# Mutating a minibinder against a DUF2274 domain-containing protein

The target is a DUF2274 domain-containing protein from Pseudomonadota.

Target sequence: MTKLKLGPLSDDKPVKLTVELPAQLYRSLVDYGRLLAEPGSPPVEPLRLIIPMLERFIATDRGFAKARRSCPAIREQVSRT

Starting binder: EEEDEELIILTLTFPGLGGLSPSVLRALIVVLLALMAGGRNPRRAYRYFRRFVRRLPSEARRIAYRLFRRRIDEIRRRRS

Here is the predicted structure of the unmutated complex.
């Protein structure tokens, strides 16, 4: 009955998203993963590609860039791009 | 104009990025995917974008439209 407790404030649960992707886009991501992998290494999974692309996308957002100037700690958290 | 396009249903699971609400994160991912699917064609990107936002809750959808419009305006500014 009660919608009981909230977890800790910093409960970073994974975020799920369901999308209907064109098969052509999915194949392009797979091909891109193969190009990024060194010869003899396994291809990079498509999901793995989206994370750094998203980070780059956020980094180029003007609104976020302004917020970043106000929070030096965020800037130090970005180790290497 | 053949729409013999196969669709793949993917459930993507992303780690929480500190400081971003789930709605913002979902909106960002949808915008990114639409831009990738449309390539260099803003009209095509918008067509994919409209399909992708149908599965979003209304809050994430609102954010997605705002972000998509801003991004397209930036792309047009750089090209013209």
């Amino acid at each position: 009955m009660t919608k009981l407790k909230l977890g800790p404030l910093s409960d970073d649960k994974p975020v799920k998203l369901t999308v209907e992707l064109p098969a052509q886009l999915y194949r392009s991501l797979v091909d891109y993963g193969r190009l990024l992998a060194e010869p003899g290494s396994p291809p990079v999974e498509p999901l793995r590609l989206i994370i750094p692309m998203l980070e780059r996308f956020i980094a180029t957002d003007r609104g976020f860039a302004k917020a970043r100037r106000s929070c030096p700690a965020i800037r130090e958290q970005v180790s290497r791009t | 104009e053949e729409e013999d396009e196969e669709l793949i249903i993917l459930t993507l699971t992303f780690p929480g990025l500190g400081g971003l609400s789930p709605s913002v994160l979902r909106a960002l991912i949808v915008v990114l995917l639409a831009l990738m699917a449309g390539g260099r064609n803003p009209r095509r990107a918008y067509r994919y974008f409209r399909r992708f936002v149908r599965r979003l809750p209304s809050e994430a959808r609102r954010i997605a439209y705002r972000l998509f419009r801003r991004r397209i305006d930036e792309i047009r500014r750089r090209r013209s």

All structures and binding effects here are computed predictions, not measurements.

## G16P and G18F

Do the binder mutations G16P and G18F tighten or loosen the modelled complex?

Prediction: They tighten it, and this candidate becomes the current lead. Neither loop glycine offers much contact, whereas P16 rests against target D12 and F18 reaches target L54, E55 and I58. The ring plausibly helps by covering nonpolar helix surface, though this pair cannot separate the two contributions.

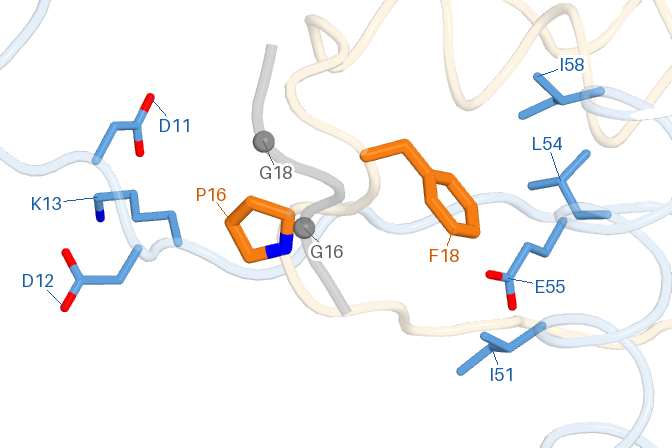
G18F and G16P near target D12, L54, E55 and I58, with the old binder overlaid on the new pose, old side chains gray, new ones orange and target residues blue. Here and below, any dashes link polar atoms that lie close in one sampled model; the text counts only contacts that most of the models share.

## L7M

Does L7M reduce the binder's hold on the target?

Prediction: No, the hold is about the same, so the lead stays. On the binder's strand, L7 touches target E20. Methionine also reaches target L21 and P22, without evident benefit.

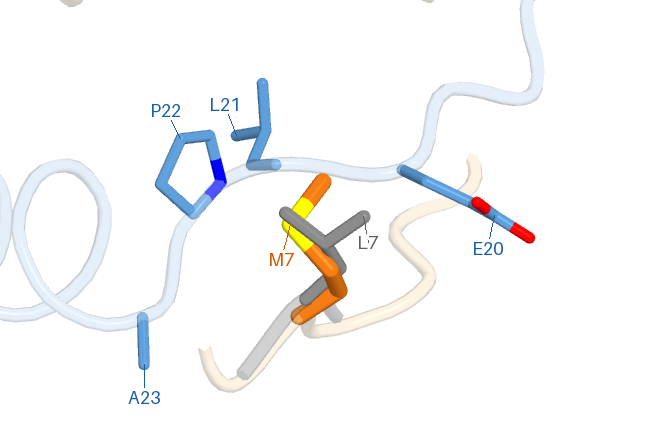
L7M beside target E20, L21 and P22.

## I9A

Will the target be bound less tightly after I9A?

Prediction: No, about equally tightly, and I9 stays. Both side chains only graze target V19 and E20, suggesting that this strand position has little use for bulk.

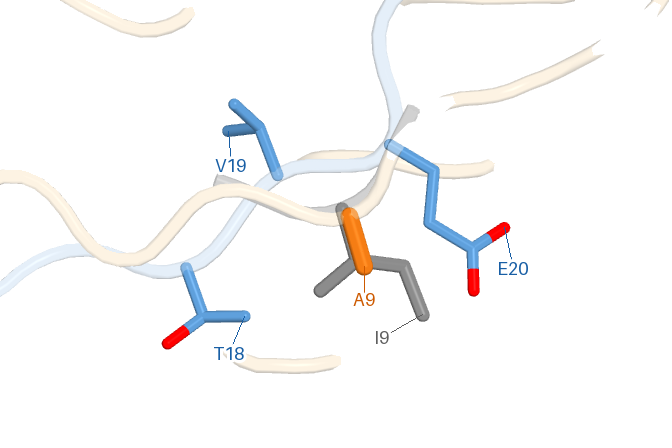
I9A beside target T18, V19 and E20.

## T11M and F14Q

Do T11M and F14Q tighten or loosen the complex?

Prediction: They loosen it greatly and are dropped. In the lead's strand, T11 hydrogen-bonds to target T18, while F14 lies against target I50 and I51. Methionine would forfeit that bond, and glutamine would put a polar group on a hydrophobic patch. Either could be costly, but the candidate cannot be placed reliably, so its contacts are unknown.

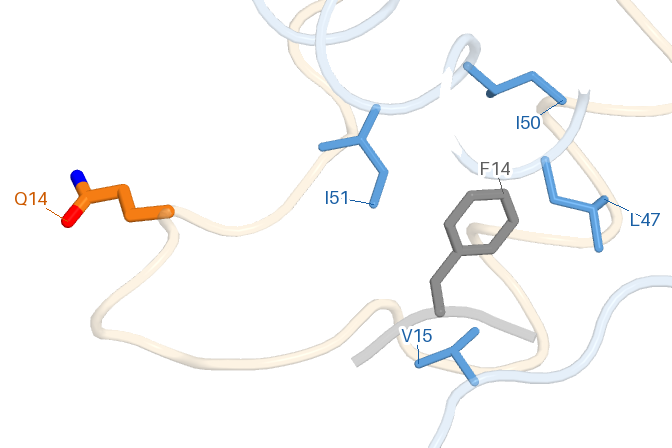
F14Q overlaid on the earlier design's pose, near target V15, L47, I50 and I51.

## P16Q and L32M

Do P16Q and L32M weaken the binder's hold?

Prediction: No, it is essentially unaffected, and neither is kept. Loop residue 16 trades packing against target D12 for a hydrogen bond to the backbone of target K13. In the binder's first helix, M32 meets target M53, L54 and F57 just as leucine does, consistent with a conservative hydrophobic swap.

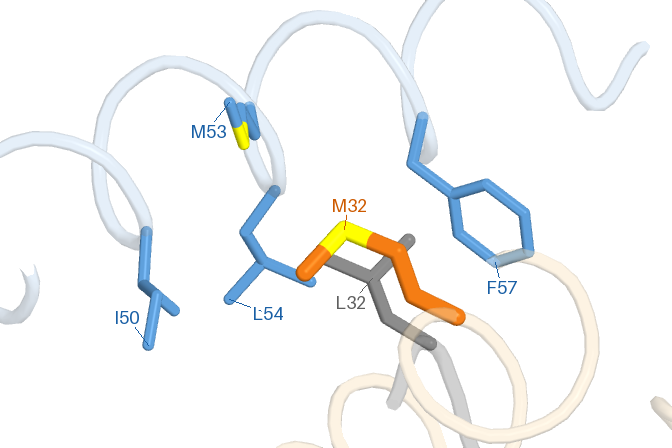
L32M beside target M53, L54 and F57.

## L28F and F52M

Will the target be bound less tightly after L28F and F52M?

Prediction: No, more tightly, and both join the current lead. In the first helix, L28 touches target I58, while the broader F28 spans target F57, I58, D61 and F64. In the second helix, M52 gives up most of phenylalanine's packing on target E20, L21 and P22, and binder R51 gains a salt bridge to that E20. The new ring is a likely contributor, but it is not tested alone here.

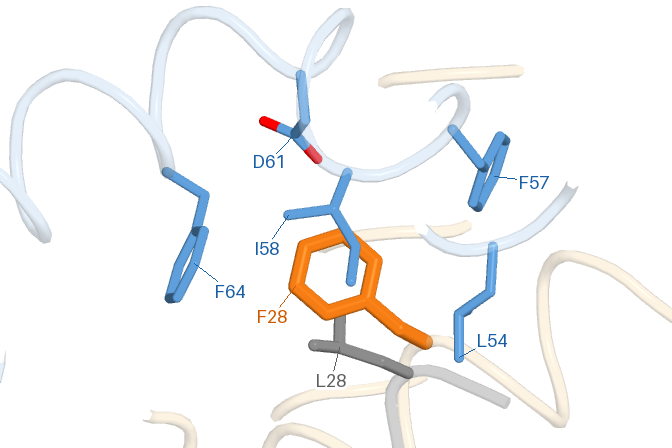
L28F beside target F57, I58, D61 and F64.

## T11F, L33V and L35D

Is the complex tighter or looser with T11F, L33V and L35D?

Prediction: Much looser, so all are discarded. The binder shifts, and F11 touches target T18 without threonine's hydrogen bond. In the first helix, the shorter V33 keeps target V19 but exchanges target L21 for L54. D35 loses leucine's contact with target F57, an aromatic ring that suits a carboxylate poorly. Any of these could contribute.

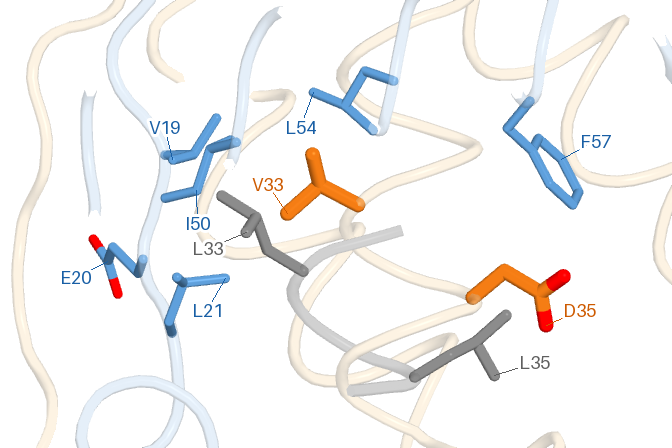
L33V and L35D near target V19, L21, L54 and F57.

## I9V and L10H

Do I9V and L10H reduce the hold on the target?

Prediction: No, it hardly changes, and the lead stands. V9 remains peripheral. H10 preserves leucine's backbone hydrogen bond to target V19 and its packing against target L21 and Y26, which may explain why a more polar ring is tolerated.

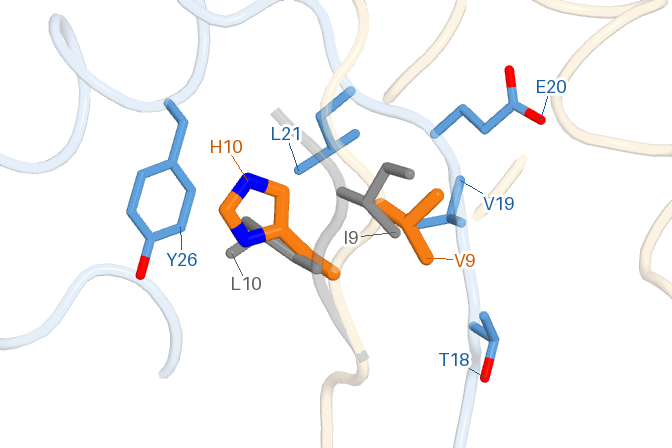
L10H and I9V near target V19, L21 and Y26.

## G19I and R71L

Will the target be held less tightly after G19I and R71L?

Prediction: Yes, far less tightly, and neither is retained. In the lead's third helix, R71 lies against target F57 and hydrogen-bonds to its backbone and to target T60, bonds a leucine side chain cannot make. G19 has no lasting target contact, but may allow a loop shape that isoleucine resists. Both explanations are tentative, since no dependable bound arrangement emerges.

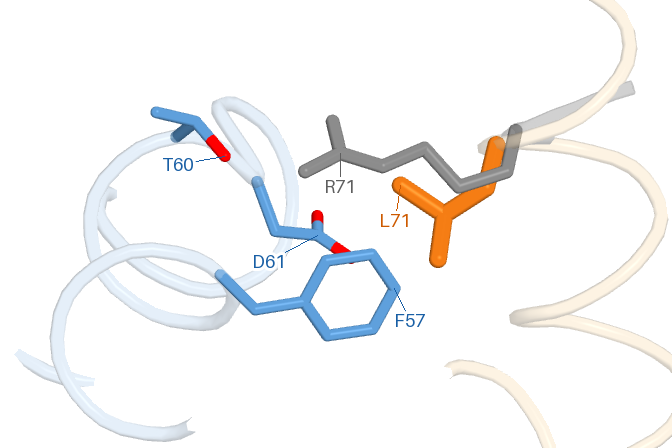
R71L overlaid on the earlier design's pose, near target F57, T60 and D61.

## R26H

Does R26H tighten or loosen the complex?

Prediction: Neither appreciably, so the lead is unchanged. This first-helix residue keeps target L17, loses target V15, and moves its hydrogen bond along the target backbone from K16 to T18. Arginine's particular contacts appear replaceable.

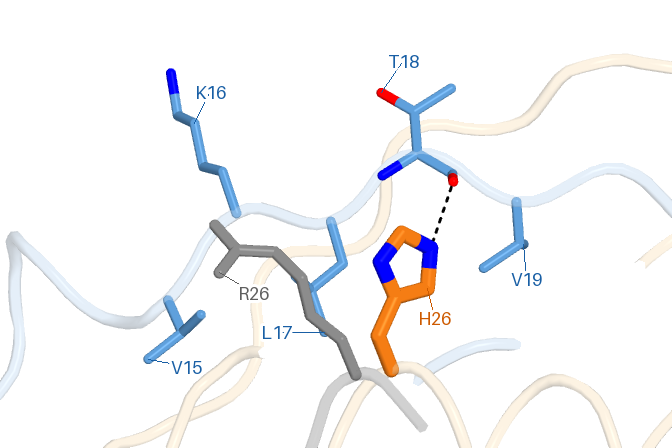
R26H beside target V15, K16, L17 and T18.

## F14M

Does F14M weaken the binder's grip?

Prediction: No, the grip becomes firmer, and M14 enters the current lead. It keeps the backbone hydrogen bond to target V15 and packs against target L47 and I51 in place of I50 and I51. Nearby, binder P15 gains target I51, and binder L17 gains target L54 and E55. A flexible hydrophobic side chain may let the adjoining loop settle better.

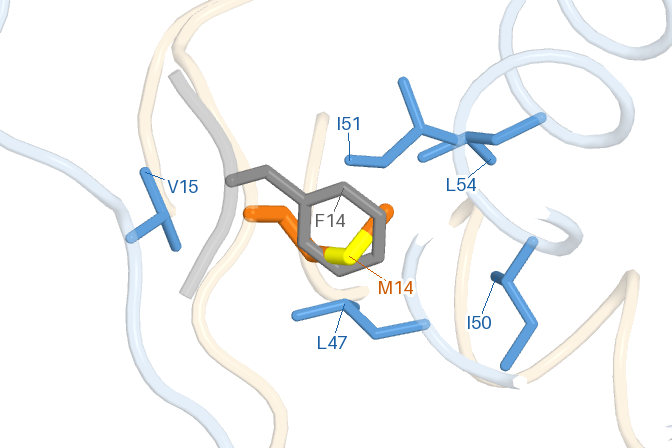
F14M among target V15, L47, I50, I51 and L54.

## L67I

Will the target be bound less tightly after L67I?

Prediction: No, about as tightly, and L67 stays. Either isomer at this third-helix position merely brushes target D61, leaving little to gain or lose.

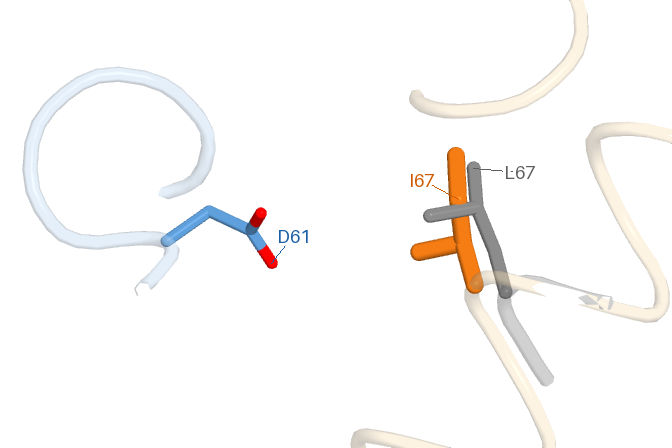
L67I near target D61.

## D4S and F28R

Do D4S and F28R tighten or loosen the complex?

Prediction: They loosen it sharply and are dropped. Loop position 4 makes no persistent target contact either way. R28 retains target I58 but loses the ring's contacts with target F57 and D61. A charge on this largely hydrophobic patch is the likelier cause, although D4S is not ruled out.

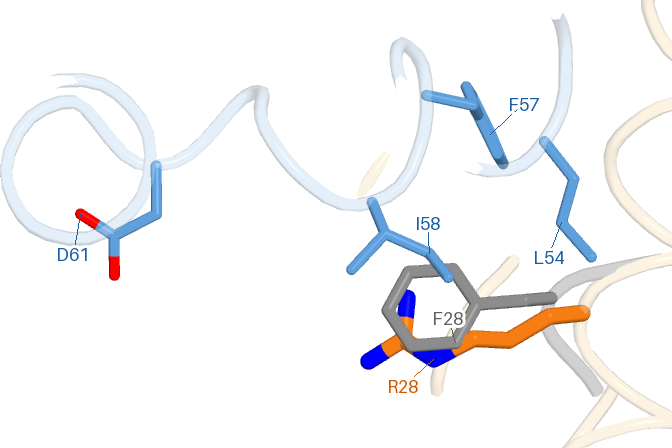
F28R near target F57, I58 and D61.

## L7M, R26S and I29L

Do L7M, R26S and I29L reduce the binder's hold?

Prediction: No, the hold strengthens, and all three pass into the current lead. M7 again spans target E20, L21 and P22. S26 surrenders arginine's hydrogen bond to target K16 and most of its packing. In the same helix, L29 keeps target L54 and switches from target L17 to V19, while binder L12 gains target L47 and I50. Since L7M alone is neutral in an earlier lead, repacking around 26 and 29 may matter, but no single mutation can be credited.

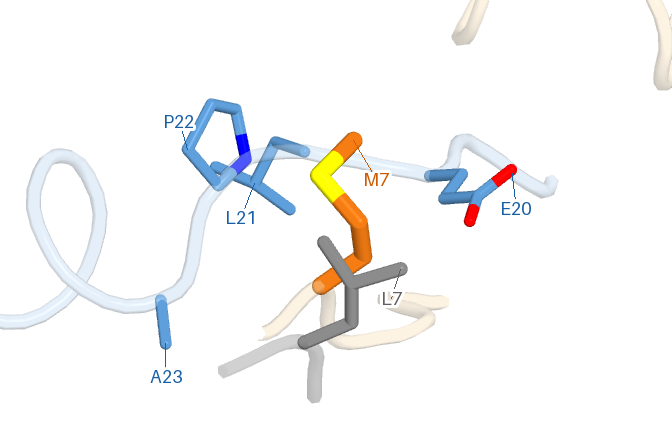
L7M alongside target E20, L21, P22 and A23.

## E6P and L12I

Will the target be bound less tightly after E6P and L12I?

Prediction: No, about equally tightly, and neither is adopted. Loop residue P6 keeps the backbone hydrogen bond to target A23. Strand residue I12 keeps the one to target L17, along with packing on target L47 and I50. These preserved contacts probably explain the tolerance.

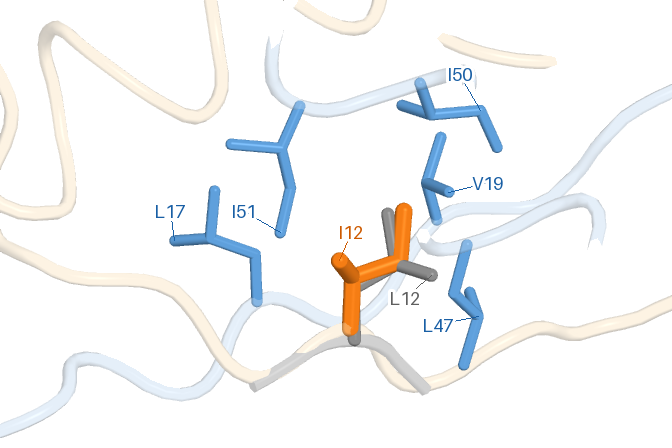
L12I beside target L17, L47 and I50.

## F28H

Does F28H tighten or loosen the complex?

Prediction: It loosens it, so F28 stays. Histidine still reaches target I58 and D61 but, like arginine, loses target F57. This single mutation suggests that the site prefers a large nonpolar ring to a smaller, polar one.

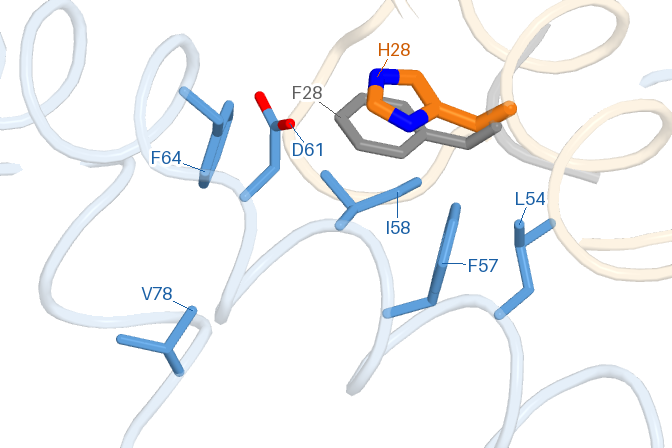
F28H near target F57, I58, D61 and F64.

## F18G

Does F18G reduce the hold on the target?

Prediction: Yes, the hold is reduced, and F18 stays. Its ring covers target E55, I58, A59, F64 and R68, whereas glycine only skims that R68. This reversal isolates a benefit of F18, probably from burying helix surface.

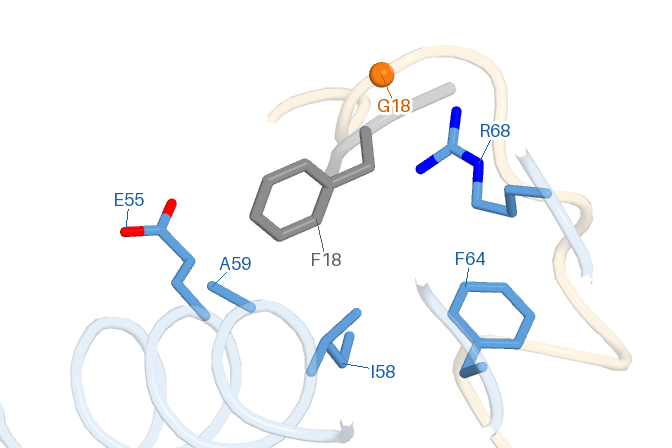
F18G near target E55, I58, A59, F64 and R68.

## What this target wants from a binder

The best design overall carries L7M, F14M, G16P, G18F, R26S, L28F, I29L and F52M. It is predicted to bind far better than the start, with a confidently modelled interface.

Final binder: EEEDEEMIILTLTMPPLFGLSPSVLSAFLVVLLALMAGGRNPRRAYRYFRRMVRRLPSEARRIAYRLFRRRIDEIRRRRS

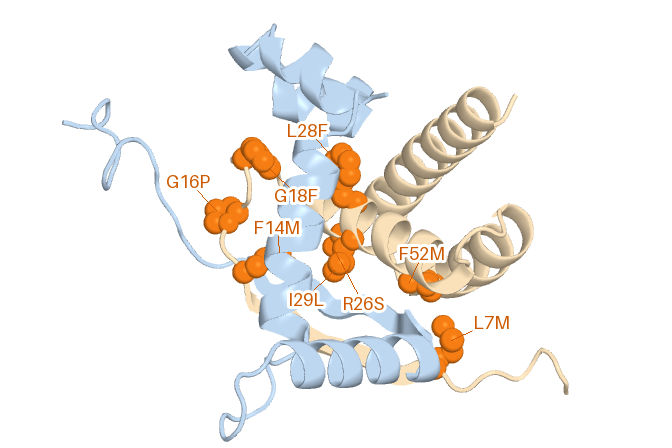
The whole final complex, with the target pale blue, the binder pale orange and side chains that differ from the start as orange spheres.

The predictions favor a binder strand paired with the target's, through backbone hydrogen bonds from binder positions 6, 8, 10, 12 and 14 to target A23, L21, V19, L17 and V15. Several side chains here can vary, but at 14 flexible, nonpolar methionine does better than phenylalanine.

They also favor hydrophobic cover for the target's helical surface around I51, L54, F57, I58 and F64. Phenylalanines at binder positions 18 and 28 have the clearest support, accompanied by aliphatic side chains at 29, 31, 32 and 35. Binder positions 7, 9, 26 and 67 appear permissive.

The predictions argue against stripping the ring from binder position 18 or placing polar or charged residues at 28. With less certainty, because these mutations occur only in combinations, they also disfavor polar residues at 14 and 35, shortening L33, enlarging G19, and giving up the hydrogen-bonding side chains of binder T11 and R71.